Engineer: The target is the UPF0250 protein CUN60_10795 from Pseudomonadota, or possibly one domain of it: MSENSKMEELLQFPCSFAIKIMGFNHPELIAEVSAIIIKHTEGFNHEKDLQYKLSRAGNYLSITANINATSKAQLDSIYLALNSHPLVKITL

The starting binder is a nanobody, numbered sequentially along its chain rather than by an antibody scheme: DVQLQASGGGSVQAGGSLRLSCVASQNISSFLFLGWYRQVPGSQRERVALIAARTTIYAGSVEGRFTISRDNAKNSIYLQMNNLKPEDSAVYYCRAEGFGPYWGQGTQVTVSS

The predicted pose of the binder on its target:
């Protein structure tokens, strides 16, 4: 059983949830990721709830977005939107 | 210091359309968000629409009727307002956000029944 499947079975909403995103190092990435999350989340503040760092080679940005997850449907919508964006490479 | 100049407001009958424009004094591609807010006297400004590079967000009361867009080459953002209702009457302000909020001077929209 994968660790993600086990954790999903145990999630109680609402809860704090950290979405991890790796995307191309592009000037639009932070704004696009923030907008997607704001569209699906109440109370998200990109200035305090989002952290990012460059990869060692500088080609990618690693982003952590801390949200108040209110349902599985909300999380699914966020992941779907992130995974559809051309600047996003991986979501966890 | 960024200057934002809003225009395109006016009077229109209910069901009508208006297109608002906002021109920035510098390159808008450097901002995280561009948006439109509106205010009725005695109330707080409410967010109507936001746009990042391509992702858009709308207030529920205007979704499906209003469209925000941007033209980086003209340093401009737009709000196309269709099927206008009397409750859409307000002063509309454009806003740019990055390392601080910058506001336009506002443009009045008046919708008569």
């Amino acid at each position: 059983m994968s660790e993600n499947s086990k954790m999903e079975e145990l999630l109680q909403f609402p809860c704090s949830f950290a979405i991890k995103i790796m995307g191309f190092n592009h000037p639009e990435l932070i704004a696009e990721v923030s907008a997607i999350i704001i569209k699906h989340t109440e109370g998200f503040n990109h200035e305090k709830d989002l952290q990012y760092k460059l990869s060692r080679a500088g080609n990618y940005l690693s982003i952590t977005a801390n949200i108040n997850a209110t349902s599985k449907a909300q999380l699914d919508s966020i992941y779907l939107a992130l995974n559809s964006h051309p600047l996003v490479k991986i979501t966890l | 210091d960024v200057q934002l100049q809003a225009s395109g407001g006016g009077s229109v009958q209910a069901g009508g359309s208006l297109r608002l424009s906002c021109v920035a004094s510098q390159n808008i591609s450097s901002f995280l968000f561009l948006g439109w807010y509106r205010q009725v006297p005695g109330s707080q400004r409410e967010r109507v629409a936001l746009i990042a590079a391509r992702t858009t967000i709308y207030a529920g009361s205007v979704e499906g009727r209003f469209t925000i867009s941007r033209d980086n080459a003209k340093n401009s953002i737009y709000l196309q307002m269709n099927n206008l209702k009397p409750e859409d009457s307000a002063v509309y302000y454009c806003r740019a956000e990055g390392f601080g909020p910058y506001w336009g001077q506002g443009t009045q929209v008046t919708v008569s029944s």

Where do they meet?

Analyst: Mainly on the target's helical stretch from E28 to K39, with H46 and E47 nearby and H85 and P86 in a loop. The binder's CDR1 supplies L32 and F33, and its CDR2 runs along the helix from A52 to I57. All structures here are models, and every effect on binding is computed from them, not measured.

Engineer: What do R54N and T55R do in CDR2?

Analyst: The design is predicted to bind worse than the start. Binder R54 and T55 originally hydrogen-bond to target E32, with R54 also reaching H85 and P86. The variant has no reliable placement, so I cannot trace new contacts or separate the changes.

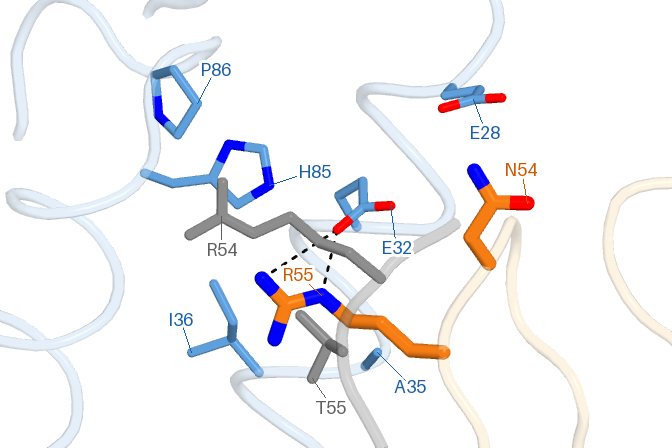
T55R and R54N near target E32, A35 and H85, with old side chains gray, new ones orange and target residues blue. Here and below, any dashes link polar atoms that lie close in one sampled model; the discussion ignores those that don't recur across predictions.

Engineer: And L32G with A52W?

Analyst: Predicted affinity is lower. Both original binder residues rest against target A31. Glycine removes one side chain, while tryptophan may crowd the helix at the other. Either could matter, and no trustworthy complex emerges.

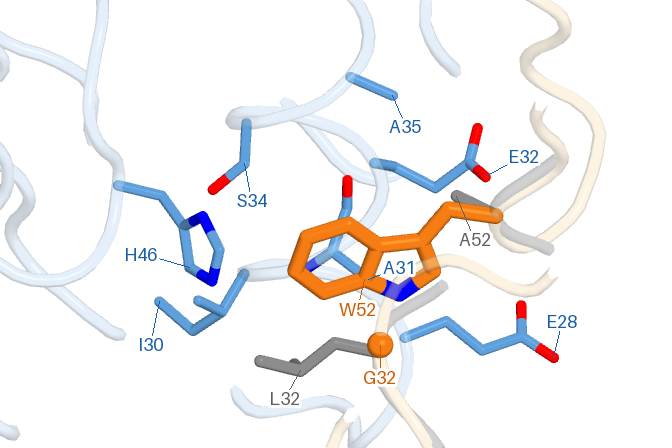
A52W and L32G laid onto the earlier pose, near target A31, E32 and A35.

Engineer: What about A53S and T56I, both in CDR2?

Analyst: That is expected to be a weaker binder. In the start, binder A53 and T56 make backbone hydrogen bonds to target E32 and K39. New side chains could keep those in principle, but the variant's position is uncertain and the cause unclear.

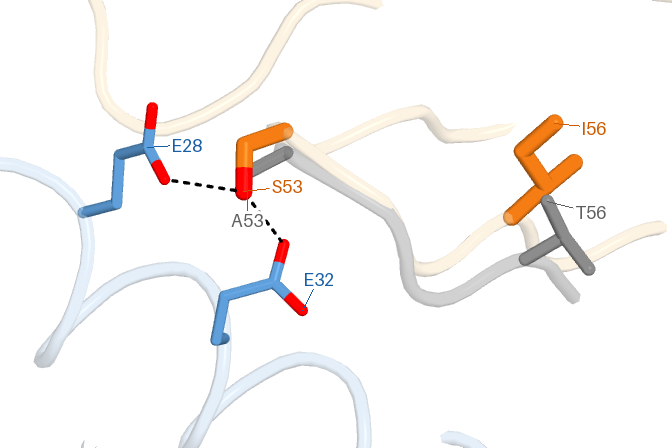
A53S and T56I, with target E28 and E32.

Engineer: How does R54T fare alone?

Analyst: It is predicted to bind more weakly, so the start remains the best design so far. Threonine lacks arginine's reach and its positive charge beside the acidic target E32. Either may matter, though there is no dependable model of the new contacts.

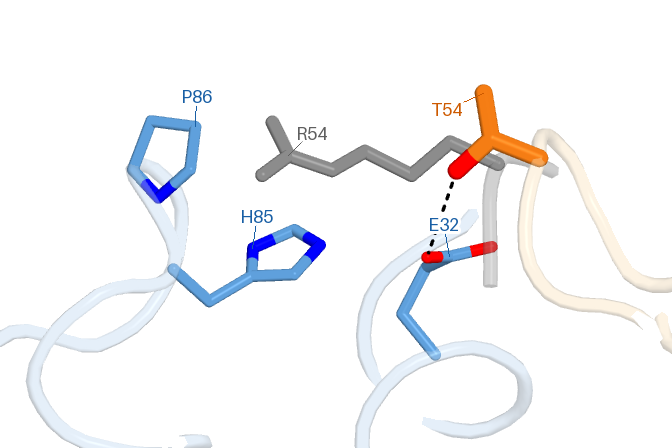
R54T beside target E32, H85 and P86.

Engineer: What happens with S29R and F33Y in CDR1?

Analyst: The pair is predicted to bind better and becomes the best design so far. Binder F33 lies against target S34, A35, I38 and H46. Tyrosine keeps the ring on S34 and I38 and adds a hydrogen bond to H46. Binder R29, like the serine, has no consistent contact. Elsewhere, binder R54 leaves target P86, and binder T56 loses its bond to K39. The new bond is a plausible help, but neither change is isolated.

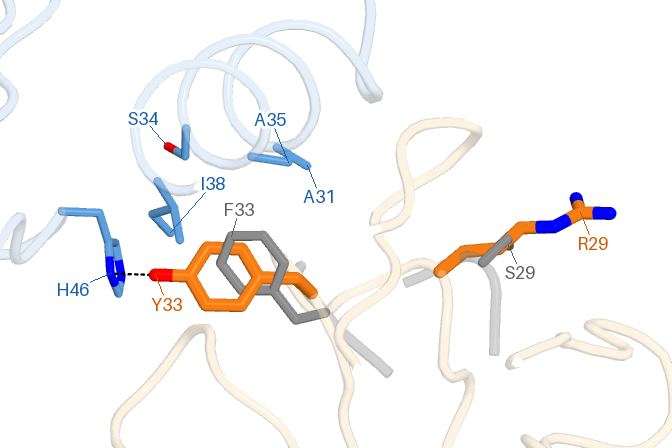
F33Y and S29R, with target S34, I38 and H46.

Engineer: From there, Y33S with G98D in CDR3?

Analyst: Predicted affinity is much lower, and the binder finds no convincing position. Serine gives up the ring that covers target S34 and I38. Aspartate replaces a glycine grazing target H46, and might also be repelled by nearby E47.

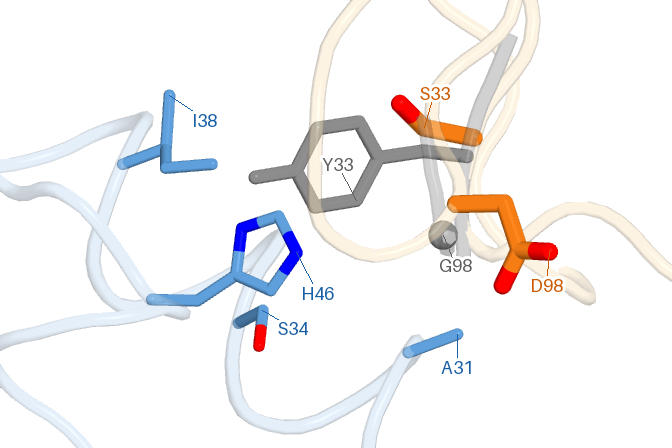
Y33S and G98D, with target S34, I38 and H46.

Engineer: And Y33F with E97D?

Analyst: Predicted binding is about the same, so neither is kept. Phenylalanine loses the hydrogen bond to target H46 but lies against it, and also against A31, S34, A35 and I38. Binder D97 remains near the like-charged target E47, and binder T56 regains its bond to K39. This suggests the tyrosine hydroxyl is dispensable.

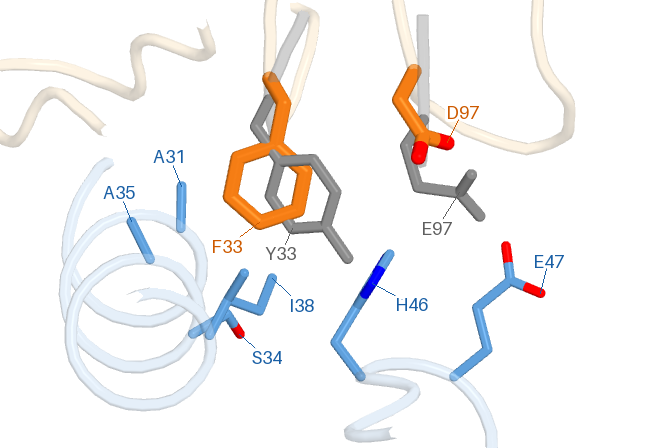
Y33F and E97D, with target S34, I38, H46 and E47.

Engineer: How about A52H and I57V in CDR2?

Analyst: The design is predicted to bind far worse, with no reliable pose. Binder A52 sits against target A31 and E32, where histidine may not fit. Valine shortens a side chain touching target A35, I38 and K39. This pair cannot tell us which matters.

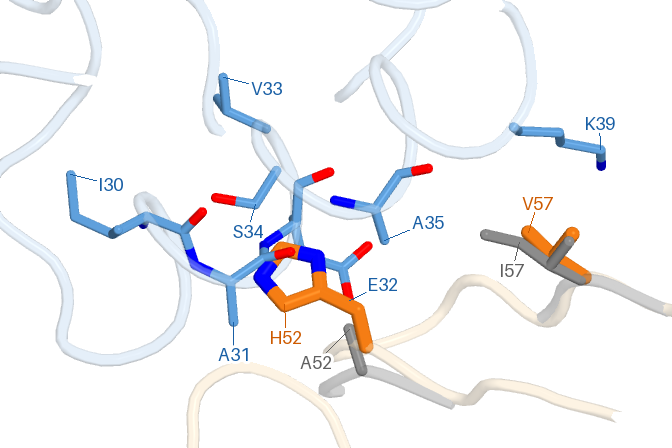
A52H and I57V laid onto the earlier pose, near target A31, E32, A35 and K39.

Engineer: What of Y33R with T55V?

Analyst: That is expected to be a much weaker binder. Arginine swaps the ring beside target I38 for a flexible, charged chain. Valine has threonine's shape but no hydroxyl to offer target E32. Both are plausible costs, though the new complex is too uncertain to read.

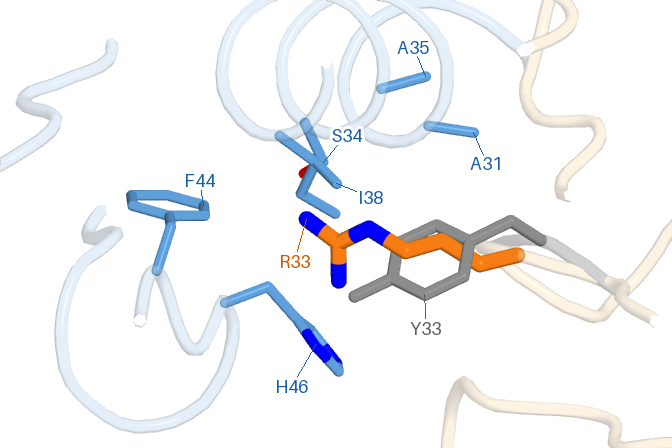
Y33R laid onto the earlier pose, near target S34, I38 and H46.

Engineer: What do S30R in CDR1 and P101S in CDR3 do?

Analyst: The design is predicted to bind more tightly, and both carry forward. Neither position touches the target consistently before or after, so direct contacts do not explain it. Elsewhere, binder L50 meets target I38, binder R54 returns to P86, and binder T56 regains its bond to K39. The loops may settle differently.

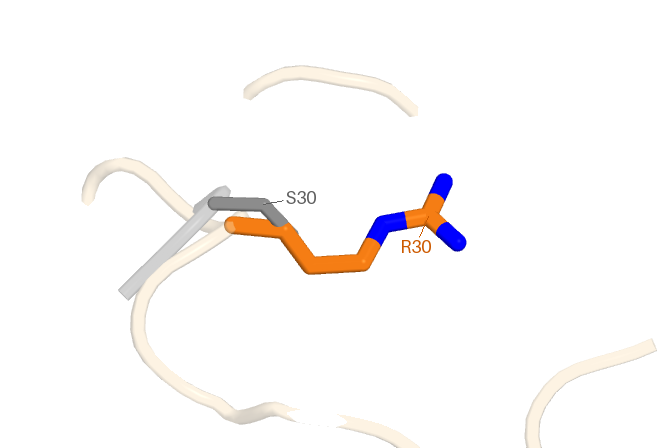
S30R, with no target residue close enough to draw.

Engineer: And I57V by itself?

Analyst: Predicted affinity is higher, making this the best design so far. Valine keeps the contact with target K39 but gives up A35 and I38, and the regained binder T56 bond and the L50 contact disappear. Those losses do not explain a gain, though a smaller side chain might let the loop sit more comfortably. The result points to A52H as the likelier problem in the earlier pair.

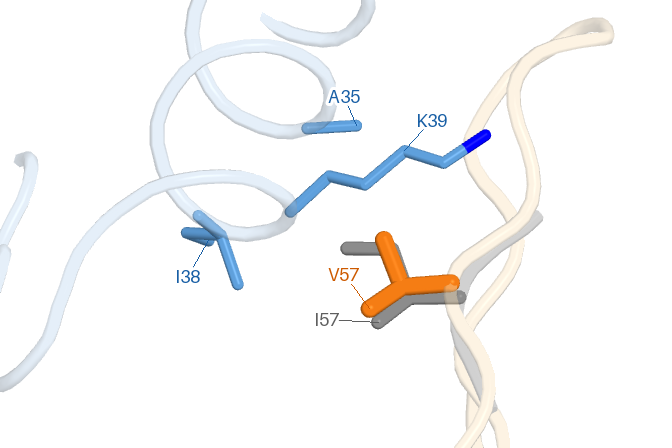
I57V beside target A35, I38 and K39.

Engineer: What about Y33F with A52N?

Analyst: It is predicted to bind much more weakly and has no credible placement. Phenylalanine was tolerated in an earlier design, so I suspect the asparagine, which is larger and more polar than the alanine tucked against target A31 and E32.

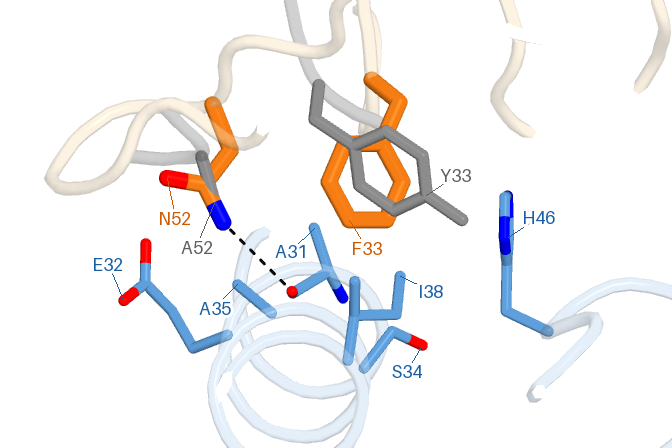
Y33F and A52N, with target A31, E32, I38 and H46.

Engineer: How do Y33Q and G98S fare?

Analyst: Predicted affinity falls sharply. Glutamine only brushes target S34, I38 and H46, where tyrosine packs closely and hydrogen-bonds to H46. In the best design so far, binder G98 also bonds to H46 through its backbone, whereas serine merely skims H46 and E47. Both holds on that histidine loosen, so either change could be responsible.

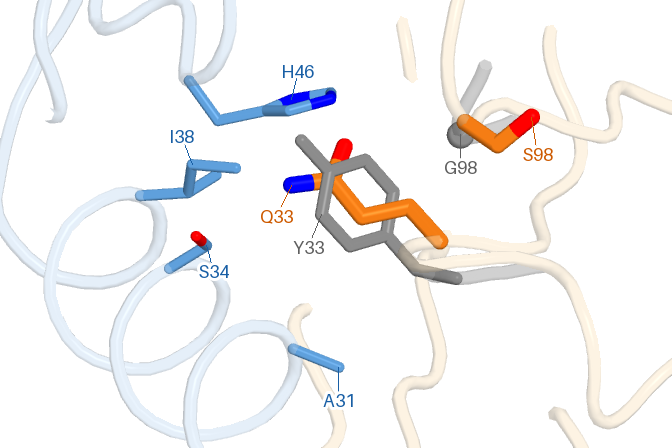
Y33Q and G98S, with target S34, I38 and H46.

Engineer: And A52H with T55M?

Analyst: The design is predicted to bind far worse, without a dependable pose. Histidine again adds bulk facing target A31. Methionine removes the hydroxyl from binder T55, which bonds to target E32 and now nestles against A35 and I36.

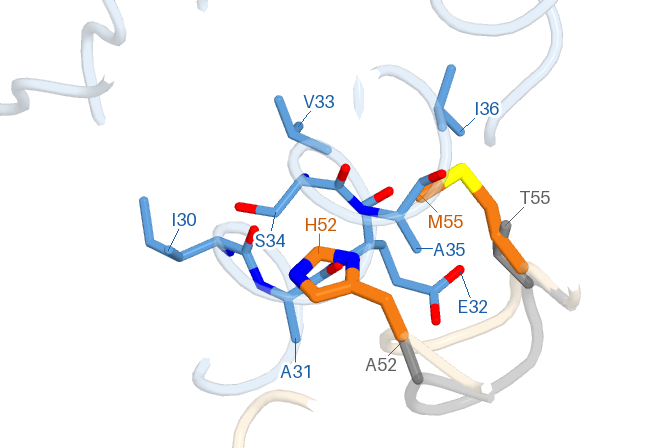
T55M and A52H laid onto the earlier pose, near target A31, E32, A35 and I36.

Engineer: What does E97D do alone?

Analyst: Predicted affinity is essentially unchanged, and the binder keeps E97. Neither side chain has a lasting contact in this background, and the charge stays the same.

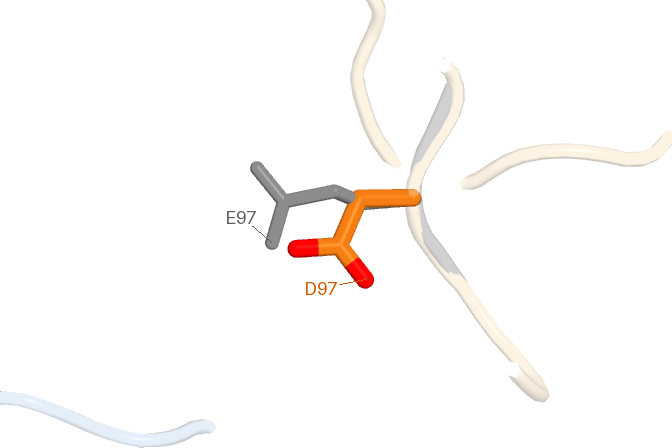
E97D, with no target residue close enough to draw.

Engineer: And T55S alone?

Analyst: It is expected to be a far weaker binder. Serine keeps both the backbone and side-chain hydrogen bonds to target E32 but loses the packing against A35 and I36. I infer that threonine's methyl group matters, by filling that hydrophobic spot or steadying the loop. The hydrogen bonds alone appear insufficient.

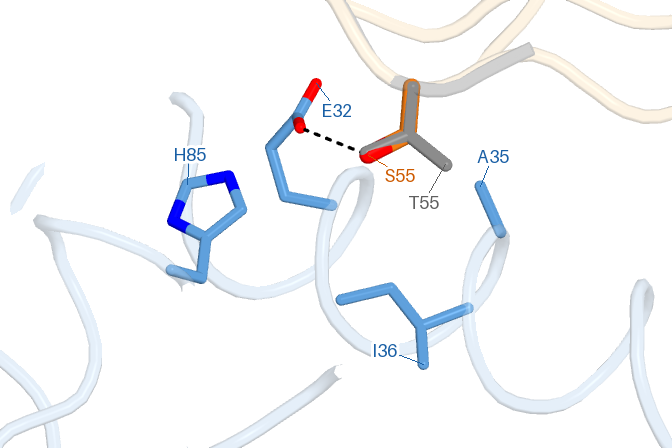
T55S beside target E32, A35 and I36.

Engineer: What about L32V with T55N?

Analyst: The pair is predicted to bind much worse, and its placement is unresolved. Valine shortens a leucine that now touches target A31 and H46. Asparagine can hydrogen-bond but, like serine, lacks the methyl group facing target A35 and I36.

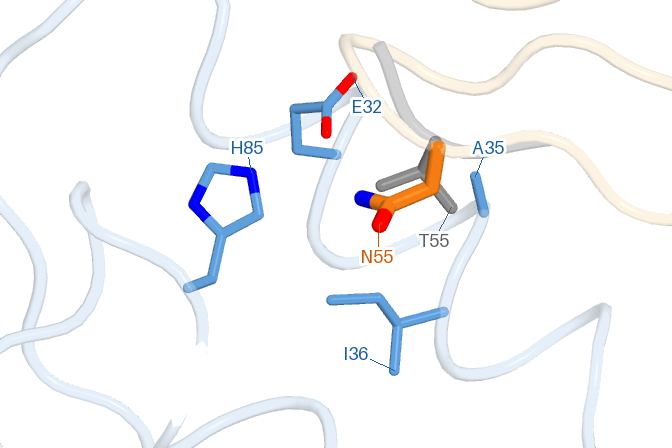
T55N laid onto the earlier pose, near target E32, A35 and I36.

Engineer: How about T56L and G98Y?

Analyst: Predicted affinity is far lower, with no reliable complex. Binder T56 only grazes target K39, whereas binder G98 bonds to H46 through its backbone. A tyrosine could obstruct that close approach, but the leucine may contribute too.

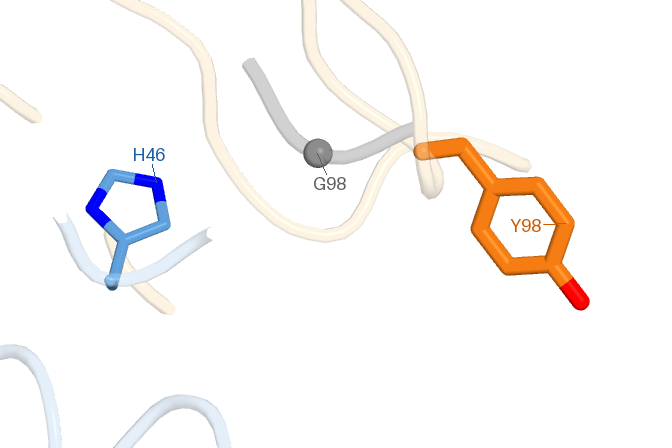
G98Y beside target H46.

Engineer: And R54K?

Analyst: It is predicted to bind about as well, so arginine stays. Lysine keeps the backbone bond to target E32 but loses the packing on E32, H85 and P86. Since threonine fares worse here, a long, positive side chain may matter more than that packing.

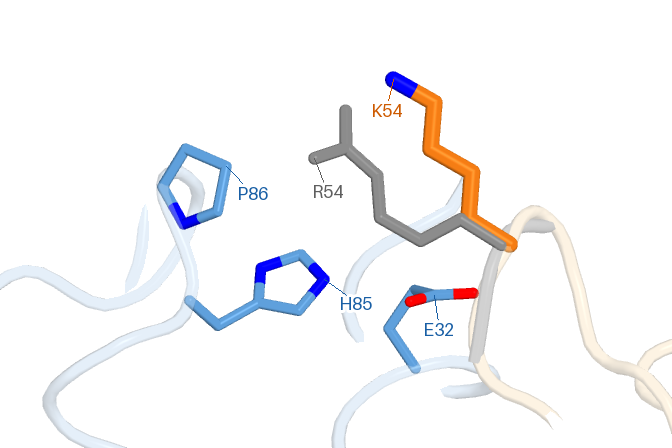
R54K beside target E32, H85 and P86.

Engineer: Which design is best overall?

Analyst: The one carrying S29R, S30R, F33Y, I57V and P101S. It is predicted to bind far more tightly than the start, with moderate confidence in the interface: DVQLQASGGGSVQAGGSLRLSCVASQNIRRFLYLGWYRQVPGSQRERVALIAARTTVYAGSVEGRFTISRDNAKNSIYLQMNNLKPEDSAVYYCRAEGFGSYWGQGTQVTVSS

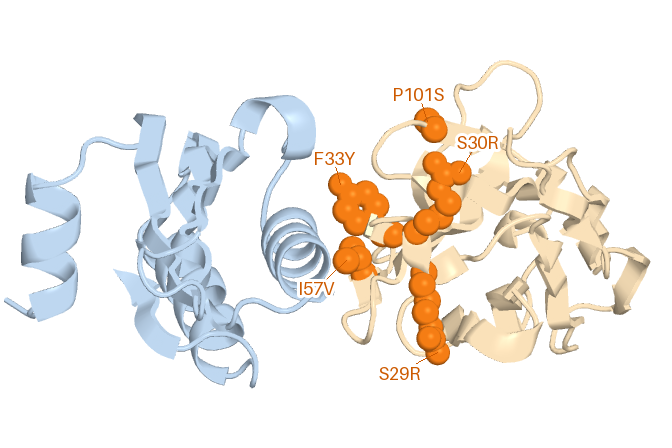
The whole final complex, with the target pale blue, the binder pale orange and side chains that differ from the start as orange spheres.

Engineer: So what does this target want from a binder?

Analyst: The predictions favor a CDR2 fitted closely around target E32, which hydrogen-bonds to the backbone of binder residues 53 to 55. Binder position 55 favors threonine, with a hydroxyl for target E32 and a methyl for A35 and I36. Position 54 accepts arginine or lysine, and position 57, against target K39, favors valine over isoleucine.

Over target S34, I38 and H46, they favor an aromatic ring at binder position 33, either tyrosine or phenylalanine. The best design also keeps binder L32 and G98 beside H46, and the small A52 and A53 against the helix, though those positions were only changed in pairs. Binder R29, R30 and S101 accompany predicted gains without steady contacts, so their individual roles are unknown.

The predictions argue against shortening binder position 54 to threonine or trimming position 55 to serine. More tentatively, they argue against losing the ring at 33 or adding bulk at 52 or 98.